A tyrosine in a loop marks one flank of this site on an acyl carrier protein from Bacillaceae. Beside it runs a helix bearing aliphatic side chains, a lysine and a pair of glutamates. The binder is a nanobody, numbered sequentially along its chain rather than by an antibody scheme. All structures and effects on binding here are computed predictions, not measurements.

Target sequence: MNRLEIEKKLQIAISNCLNVNIDFNQIGKEDNLFSLGLDSVQGIKLLVVIEEQFDIEFYDDEYSLENFKSIGSIINLIQSHVSSATPEI

Starting nanobody: QVQLQESGGGLVQAGDSLRLSCTTSGSIDRIRLTGWFRQAPGEEREFGASISRGGHTIYADSVKGRFTISRDNAKNTVYLQMNSLKAEDTAVYYCAALVVYKENRGIIEFYWGQGTQVTVSS

Co-folded model of the target and the binder:
């Protein structure tokens, strides 16, 4: 799964998780999602949503809301886990 | 369906400790994460601590080093050990379980307990 495919799938997951209309064309990859409307309850949900959507399990040192504050940081985490975990269809 | 039963709240003085318990029942094999959230009067519910099915823990910065979350799988119970309590820890503490229903289009949702009051007097 390449970075573009990860980004598109992540944007859908964030939109569904937050139940808000985020214009991903208007935000940078380093913009803080908590400043855009993600609260701490939604942040915990997003962590689990990502694990389920990408069929991955984050490591202990990756379990932090700080690591999930921006699109760029989330893509980097997902990419480090996804290379062999997602079946091709 | 998941049911959650909290216990262990109460009135304590600053510097004291409390231990909260949360027992889960029902479709517990679907629980991906169990945690504690808290809500002070007039504020939004905020994250405190959680433990994943794999045993990974997350703490809010405000409780890190003072609170410890743990799990006893034999009893289906999650504990929050709260040490060095401060007046700002006063809140209703809610146990929550984040549940995954893969067969239902991958629905992911929280189930909440009814809450237990923790009051820390100075």
């Amino acid at each position: 799964m390449n970075r573009l495919e990860i980004e598109k799938k992540l944007q859908i997951a964030i939109s569904n998780c937050l139940n808000v209309n985020i214009d991903f064309n208007q935000i940078g990859k380093e913009d803080n999602l908590f400043s855009l409307g993600l609260d701490s309850v939604q942040g915990i949900k997003l962590l689990v949503v990502i694990e389920e959507q990408f069929d991955i399990e984050f490591y202990d040192d990756e379990y932090s809301l700080e690591n999930f504050k921006s699109i760029g940081s989330i893509i980097n985490l997902i990419q480090s886990h996804v290379s062999s975990a997602t079946p091709e269809i | 369906q998941v049911q959650l039963q909290e216990s262990g709240g109460g009135l304590v003085q600053a510097g004291d400790s409390l231990r909260l318990s949360c027992t889960t029942s029902g479709s517990i094999d679907r629980i991906r994460l169990t945690g504690w959230f808290r809500q002070a009067p007039g504020e939004e519910r905020e994250f405190g601590a959680s433990i994943s099915r794999g045993g990974h823990t997350i703490y809010a910065d405000s409780v890190k080093g003072r609170f410890t979350i743990s799990r006893d799988n034999a009893k289906n119970t999650v504990y929050l050990q709260m040490n060095s309590l401060k007046a700002e820890d006063t809140a209703v503490y809610y146990c929550a379980a984040l549940v995954v229903y893969k067969e239902n289009r991958g629905i992911i949702e929280f189930y909440w307990g009814q809450g237990t009051q923790v009051t820390v007097s100075s």

Each step mutates the parent sequence, the best design up to that point.

## Step 1: L33F and V100I

The binder's Leu33 (CDR1) rests on target Ile44 and Val48, and its Val100 (CDR3) on target Glu52. The predicted effect of L33F with V100I on binding is strongly detrimental. No reliable pose emerges. Both mutations add bulk and may crowd the helix, but their effects cannot be separated.

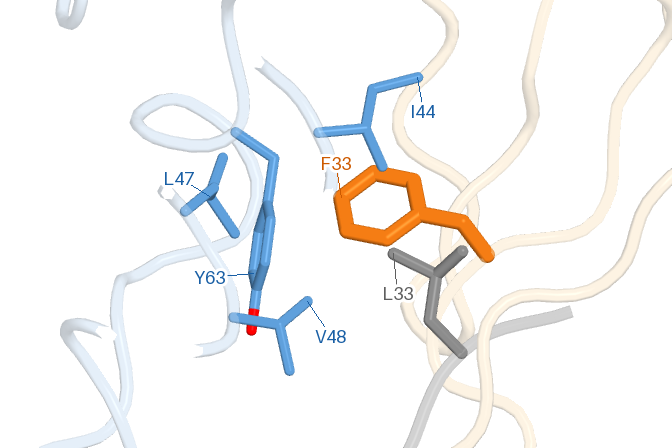
L33F near target Ile44, Val48 and Tyr63, with the old side chain gray, the new one orange and target residues blue. These views use one predicted model apiece and draw its polar contacts as dashes; the description keeps to bonds found in a majority of the models.

## Step 2: G106V and F110Y

In CDR3, Gly106 has no steady partner, while Phe110 lies against target Val41 and Lys45. The computed call on G106V with F110Y is better, and both are kept. Val106 grazes target Gln53. Tyr110 retains the ring's packing and adds a hydrogen bond to the Val41 backbone, while the binder's Leu98 gains contact with target Ile44. The hydroxyl plausibly anchors the ring, though either mutation could contribute.

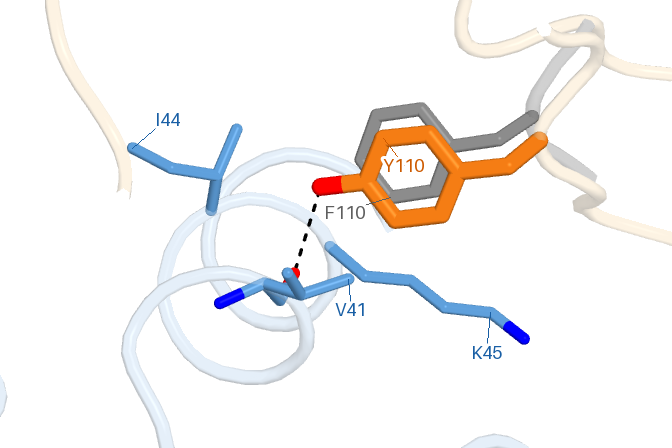
F110Y beside target Val41, Ile44 and Lys45.

## Step 3: L98E

L98E replaces a CDR3 leucine that sits on target Ile44, Lys45 and Val48. The modelled interface is much worse than that of the parent sequence, with no dependable pose. Despite the nearby lysine, a carboxylate probably pays too much to shed water on this largely nonpolar patch.

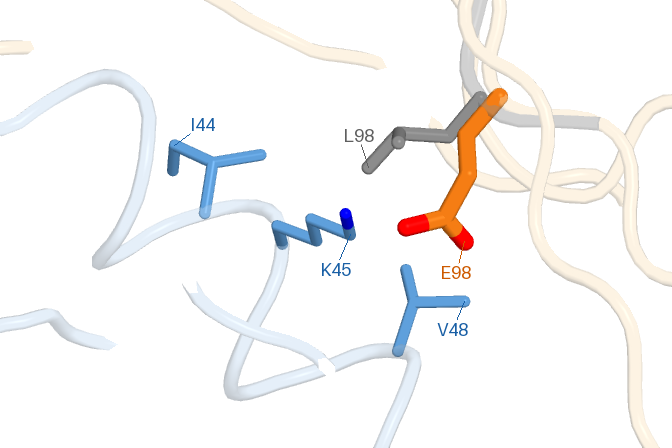
L98E, overlaid on the parent's pose, with target Ile44, Lys45 and Val48.

## Step 4: R32Y and L98Y

Arg32 (CDR1) touches target Val48 and forms salt bridges with Glu51 and Glu52; the binder's Leu98 covers the neighboring nonpolar patch. Together, R32Y and L98Y are predicted to harm binding severely. The complex cannot be placed with confidence. Lost charge pairing, crowding at position 98, or both may be responsible.

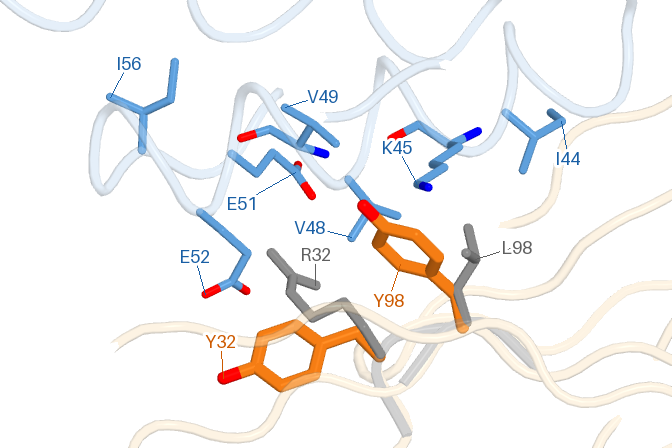
R32Y and L98Y, overlaid on the parent's pose, near target Ile44, Val48, Glu51 and Glu52.

## Step 5: S52N, H56I and I58L

In CDR2, Ser52 brushes target Tyr63, His56 packs against Tyr63 and hydrogen-bonds to Asp60, and Ile58 touches Ile44 and Tyr63. For S52N, H56I and I58L, the prediction is better binding, so all three join the parent sequence. Asn52 hydrogen-bonds to target Tyr63, Ile56 keeps the packing without the Asp60 bond, and Leu58 lies on Tyr63 and Ser64. Together they probably fit the tyrosine more closely.

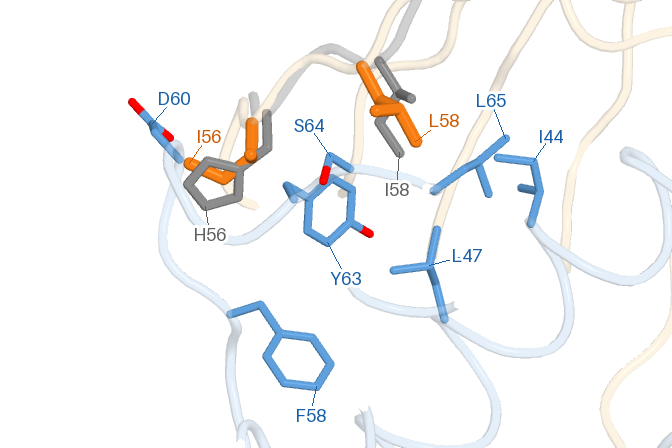
H56I and I58L around target Asp60, Tyr63 and Ser64.

## Step 6: L58T and L98F

The binder's Leu58 contacts target Tyr63 and Ser64, and its Leu98 contacts Ile44, Lys45 and Val48. With L58T and L98F, the interface is likely far poorer than the parent's. Thr58 loses Ser64, Phe98 trades Val48 for Val41, and the binder's Tyr110 loses its hydrogen bond. The new ring may displace its neighbors, though the shorter threonine could also matter.

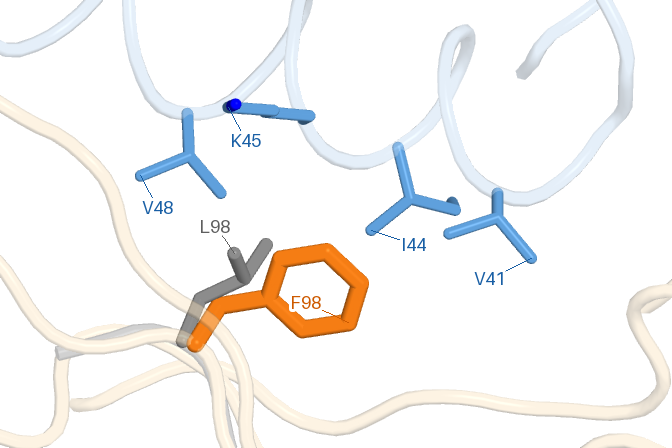
L98F against target Val41, Ile44, Lys45 and Val48.

## Step 7: R32G, L98I and Y110K

The binder's Arg32 pairs with target Glu52, Leu98 lies mid-helix, and Tyr110 holds target Val41 and Lys45. The expected effect of R32G, L98I and Y110K is very unfavorable, and no convincing pose results. Losing a salt bridge, reshaping the leucine and introducing a positive charge near target Lys45 are all possible causes.

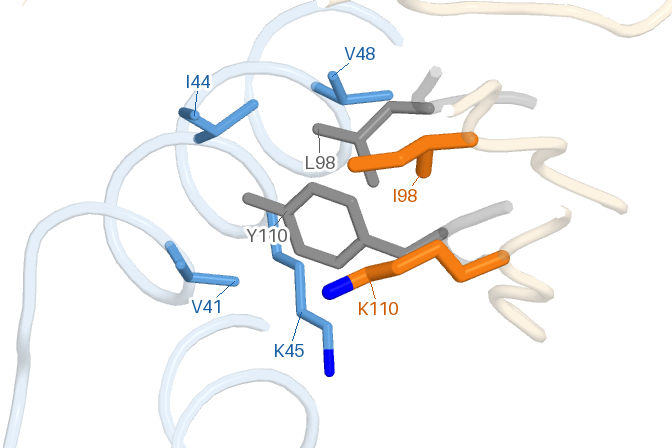
L98I and Y110K near target Val41, Ile44, Lys45 and Val48.

## Step 8: R32Y

R32Y alone replaces the arginine that touches target Val48 and pairs with Glu52. The computed verdict is worse. Tyr32 keeps Val48 and hydrogen-bonds to Glu51, but a neutral hydroxyl apparently cannot replace a positive charge beside two glutamates. The loss is smaller than in step 4, suggesting that L98Y adds harm there.

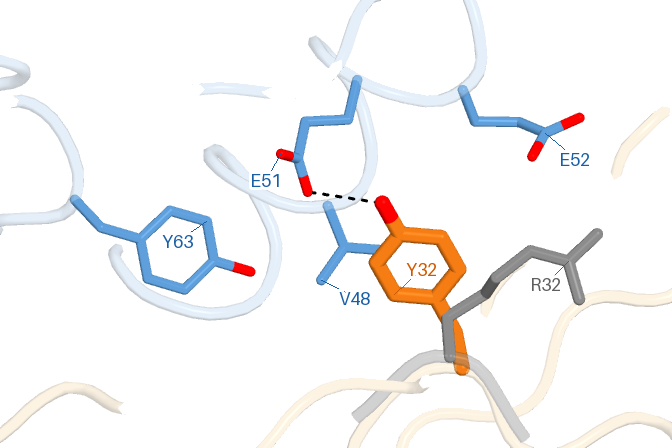
R32Y beside target Val48, Glu51 and Glu52.

## Step 9: L58Q, V100N and Y110W

The binder's Leu58 rests on target Tyr63 and Ser64, Val100 on Glu52, and Tyr110 on Val41 and Lys45. L58Q, V100N and Y110W give an interface predicted to fall below the parent's. Gln58 loses Ser64, Asn100 hardly reaches Glu52, and Trp110 shifts toward Ile44 without the backbone hydrogen bond. The binder's Glu109 gains a salt bridge to target Lys45, but its Lys102 loses one to Glu52. The scattered losses probably outweigh the gains.

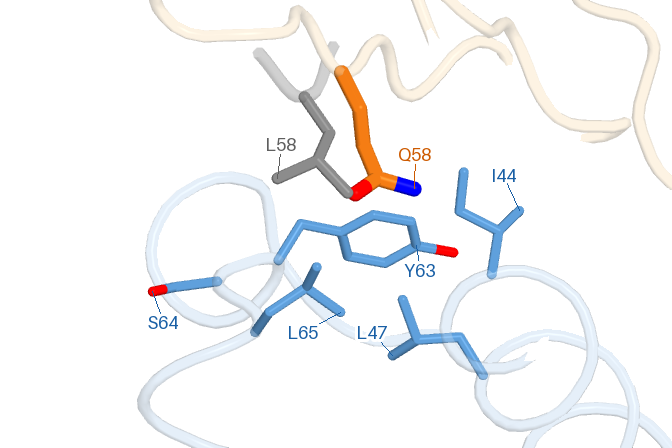
L58Q near target Tyr63, Ser64 and Leu65.

## Step 10: N52V, V100K and K102N

The binder's Asn52 hydrogen-bonds to target Tyr63, while Val100 touches target Glu52 and Lys102 forms a salt bridge with it. The modelled effect of N52V, V100K and K102N is detrimental. Lys100 takes over the salt bridge, Asn102 has no steady contact, and Val52 only packs against Tyr63. Relocating the charge seemingly fails to offset the lost hydrogen bond, or is itself costly.

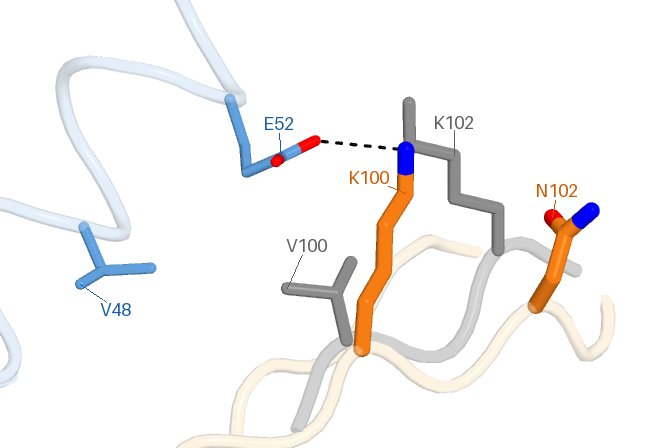
V100K and K102N near target Val48 and Glu52.

## Step 11: N52Q, I56L and L58W

The binder's Asn52, Ile56 and Leu58 surround target Tyr63. For N52Q, I56L and L58W, the computed call is far worse. Gln52 and Leu56 preserve their predecessors' contacts, and Trp58 adds target Ile44, Leu47, Leu65 and a bond to the Tyr63 backbone. However, the binder's Leu33 loses Ile44 and Val48, and Leu98 loses Ile44. The indole may wedge these leucines away from the helix.

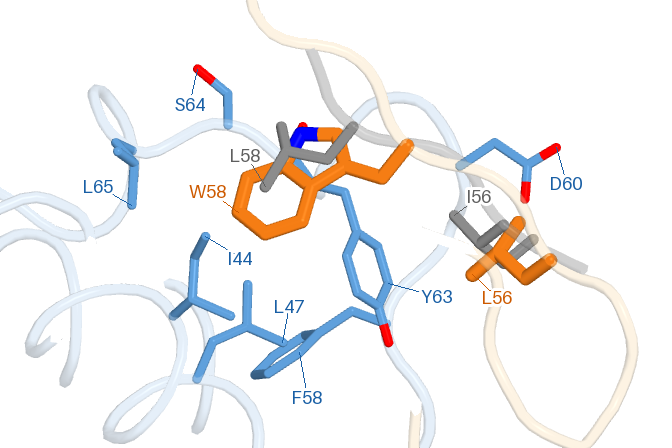
L58W and I56L among target Ile44, Leu47, Asp60, Tyr63 and Leu65.

## Step 12: I56E and L98G

The binder's Ile56 lies on target Asp60 and Tyr63, and its Leu98 on the helix. After I56E and L98G, the interface is likely much weaker than the parent's, and no trustworthy pose is found. Glutamate could repel target Asp60, while glycine would leave the nonpolar patch uncovered.

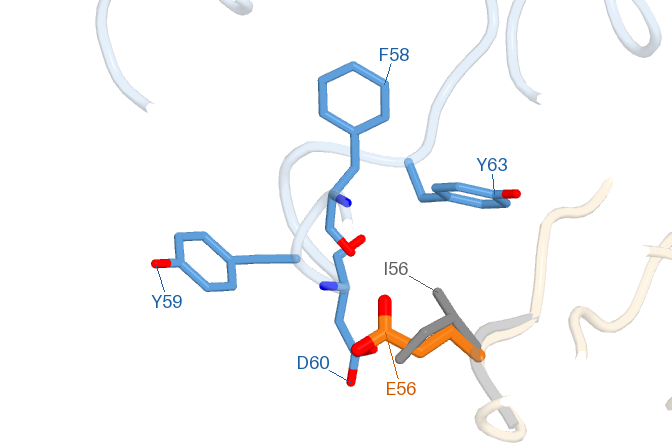
I56E, overlaid on the parent's pose, near target Asp60 and Tyr63.

## Step 13: L33M, L58E and I108P

The binder's Leu33 covers target Ile44 and Val48, and Leu58 meets Tyr63 and Ser64. Ile108 (CDR3) spans target Lys45, Val48, Val49 and Glu52, hydrogen-bonding to Lys45 through its backbone. The predicted effect of L33M, L58E and I108P is sharply negative. Glu58 gains a bond to the target's Leu65 backbone, but Met33 loses Val48. Pro108 reaches Cys17 while giving up Val48, Glu52 and the hydrogen bond. Thinner coverage of target Val48 may be part of the cost.

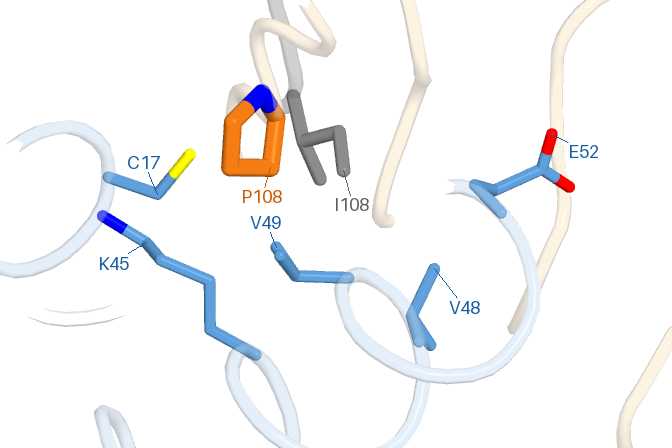
I108P near target Cys17, Lys45, Val48 and Val49.

## Step 14: Y110M

Y110M removes the ring that packs against target Val41 and Lys45 and bonds to the Val41 backbone. The prediction is worse binding. Met110 touches only Lys45, and the binder's Ile108 loses its backbone hydrogen bond and some packing. Tyrosine thus appears to steady the neighboring stretch of CDR3.

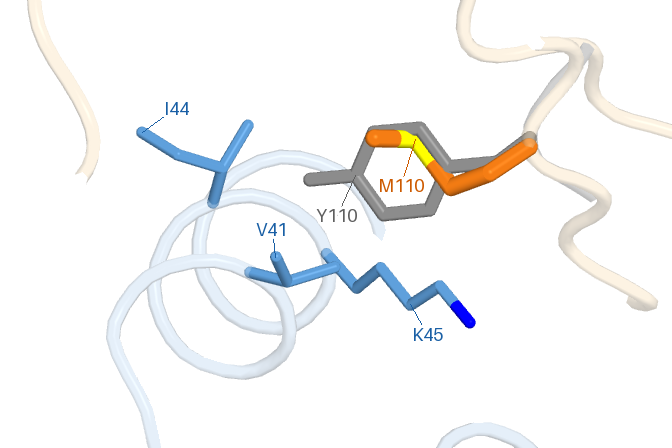
Y110M beside target Val41, Ile44 and Lys45.

## Step 15: G54R

G54R adds a side chain at a CDR2 position with no steady target contact. The modelled interface is better than the parent's, and the mutation is carried forward. Arg54 forms a salt bridge with target Glu51, packs against Glu57 and hydrogen-bonds to the target's Phe58 backbone. A long cationic side chain probably suits this acidic rim, adding contacts without sacrificing any.

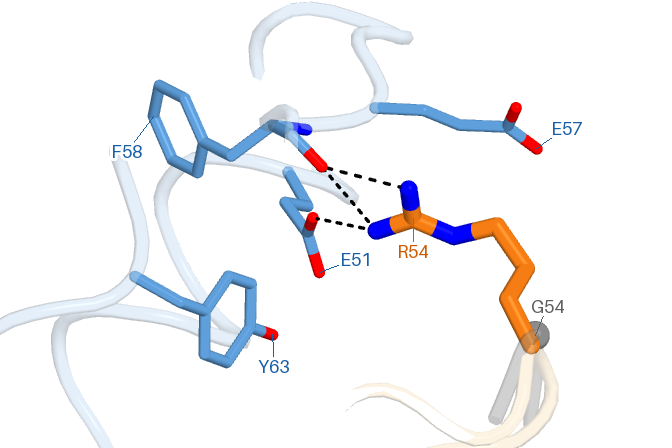
G54R with target Glu51, Glu57 and Phe58.

## Step 16: I108Y

I108Y replaces the binder isoleucine spanning target Lys45, Val48, Val49 and Glu52. Its expected effect on binding is unfavorable. Tyr108 keeps those contacts, reaches Cys17 and hydrogen-bonds to Gln53, so the contacts do not readily explain the result. One possible clue is that the binder's Leu98 loses target Ile44.

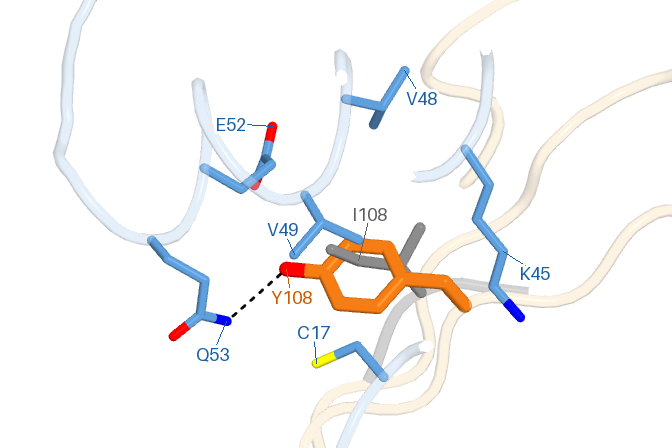
I108Y among target Cys17, Lys45, Val49, Glu52 and Gln53.

## Step 17: L58F and I108M

The binder's Leu58 sits on target Tyr63 and Ser64, and its Ile108 lies along the helix. The computed call on L58F with I108M is worse. Phe58 of the binder exchanges Ser64 for Ile44, Leu47 and Leu65. Met108 gains Cys17 but loses Glu52 and the backbone bond to Lys45. Although the binder's Arg54 gains salt bridges, its Phe37 leaves target Ile44, suggesting a less favorable seating.

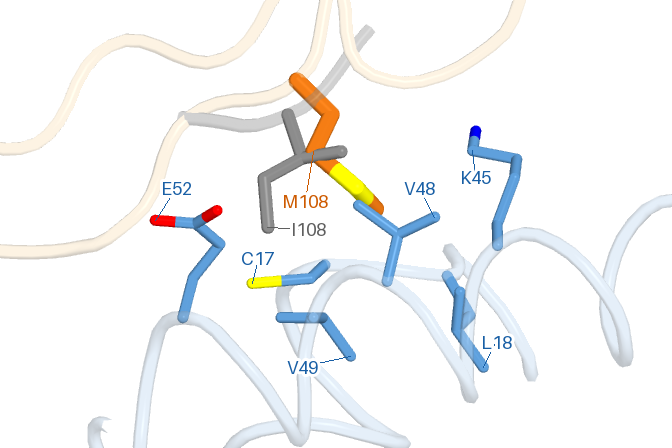
I108M near target Cys17, Lys45, Val48 and Val49.

## Step 18: L98A

L98A shortens the binder leucine covering target Ile44, Lys45 and Val48. The interface is likely worse than that of the parent sequence. Ala98 only skims Val48, probably leaving a gap. The penalty is milder than for glutamate, suggesting that lost packing is tolerated better than a buried charge.

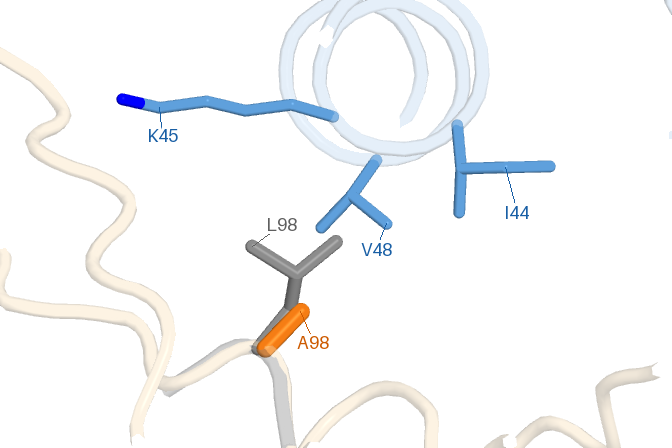
L98A beside target Ile44, Lys45 and Val48.

## What the target favors

The best design comes from step 15 and carries S52N, G54R, H56I, I58L, G106V and F110Y. It is predicted to bind far better than the starting nanobody, with a confidently modelled interface, although its Asn52 and Val106 make no steady contacts in the final model.

Final nanobody: QVQLQESGGGLVQAGDSLRLSCTTSGSIDRIRLTGWFRQAPGEEREFGASINRRGITLYADSVKGRFTISRDNAKNTVYLQMNSLKAEDTAVYYCAALVVYKENRVIIEYYWGQGTQVTVSS

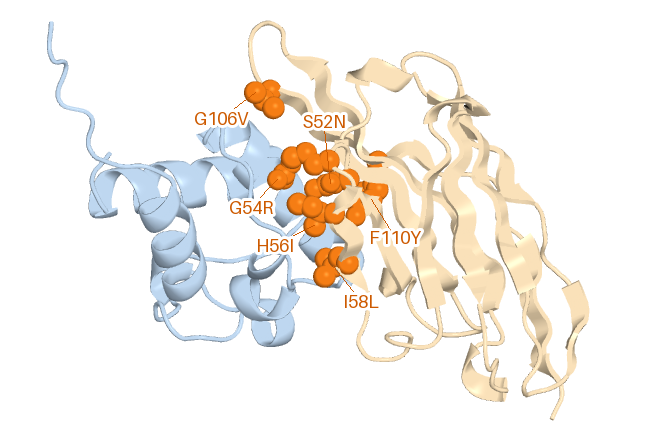
The final complex, with the target pale blue, the binder pale orange and side chains that differ from the start shown as orange spheres.

The predictions favor medium-sized aliphatic side chains over target Ile44, Val48 and Val49, supplied by binder Leu33, Leu98 and Ile108. Target Val41 is covered by framework Phe37 and Trp112 and by Tyr110, which combines packing with a hydrogen bond. Around target Tyr63, the favored set is binder Asn52, Ile56 and Leu58, tested as a group. The acidic rim at target Glu51 and Glu52 suits positive charge from binder Arg32, Arg54 and Lys102.

The same predictions argue against charging or shrinking binder position 98, removing the arginine at 32, or replacing the tyrosine at 110. Every design with an aromatic ring at binder position 58, 98 or 108 also fares worse than its parent, though usually alongside other mutations. On this target, extra contacts appear to help only when the packing along the helix stays intact.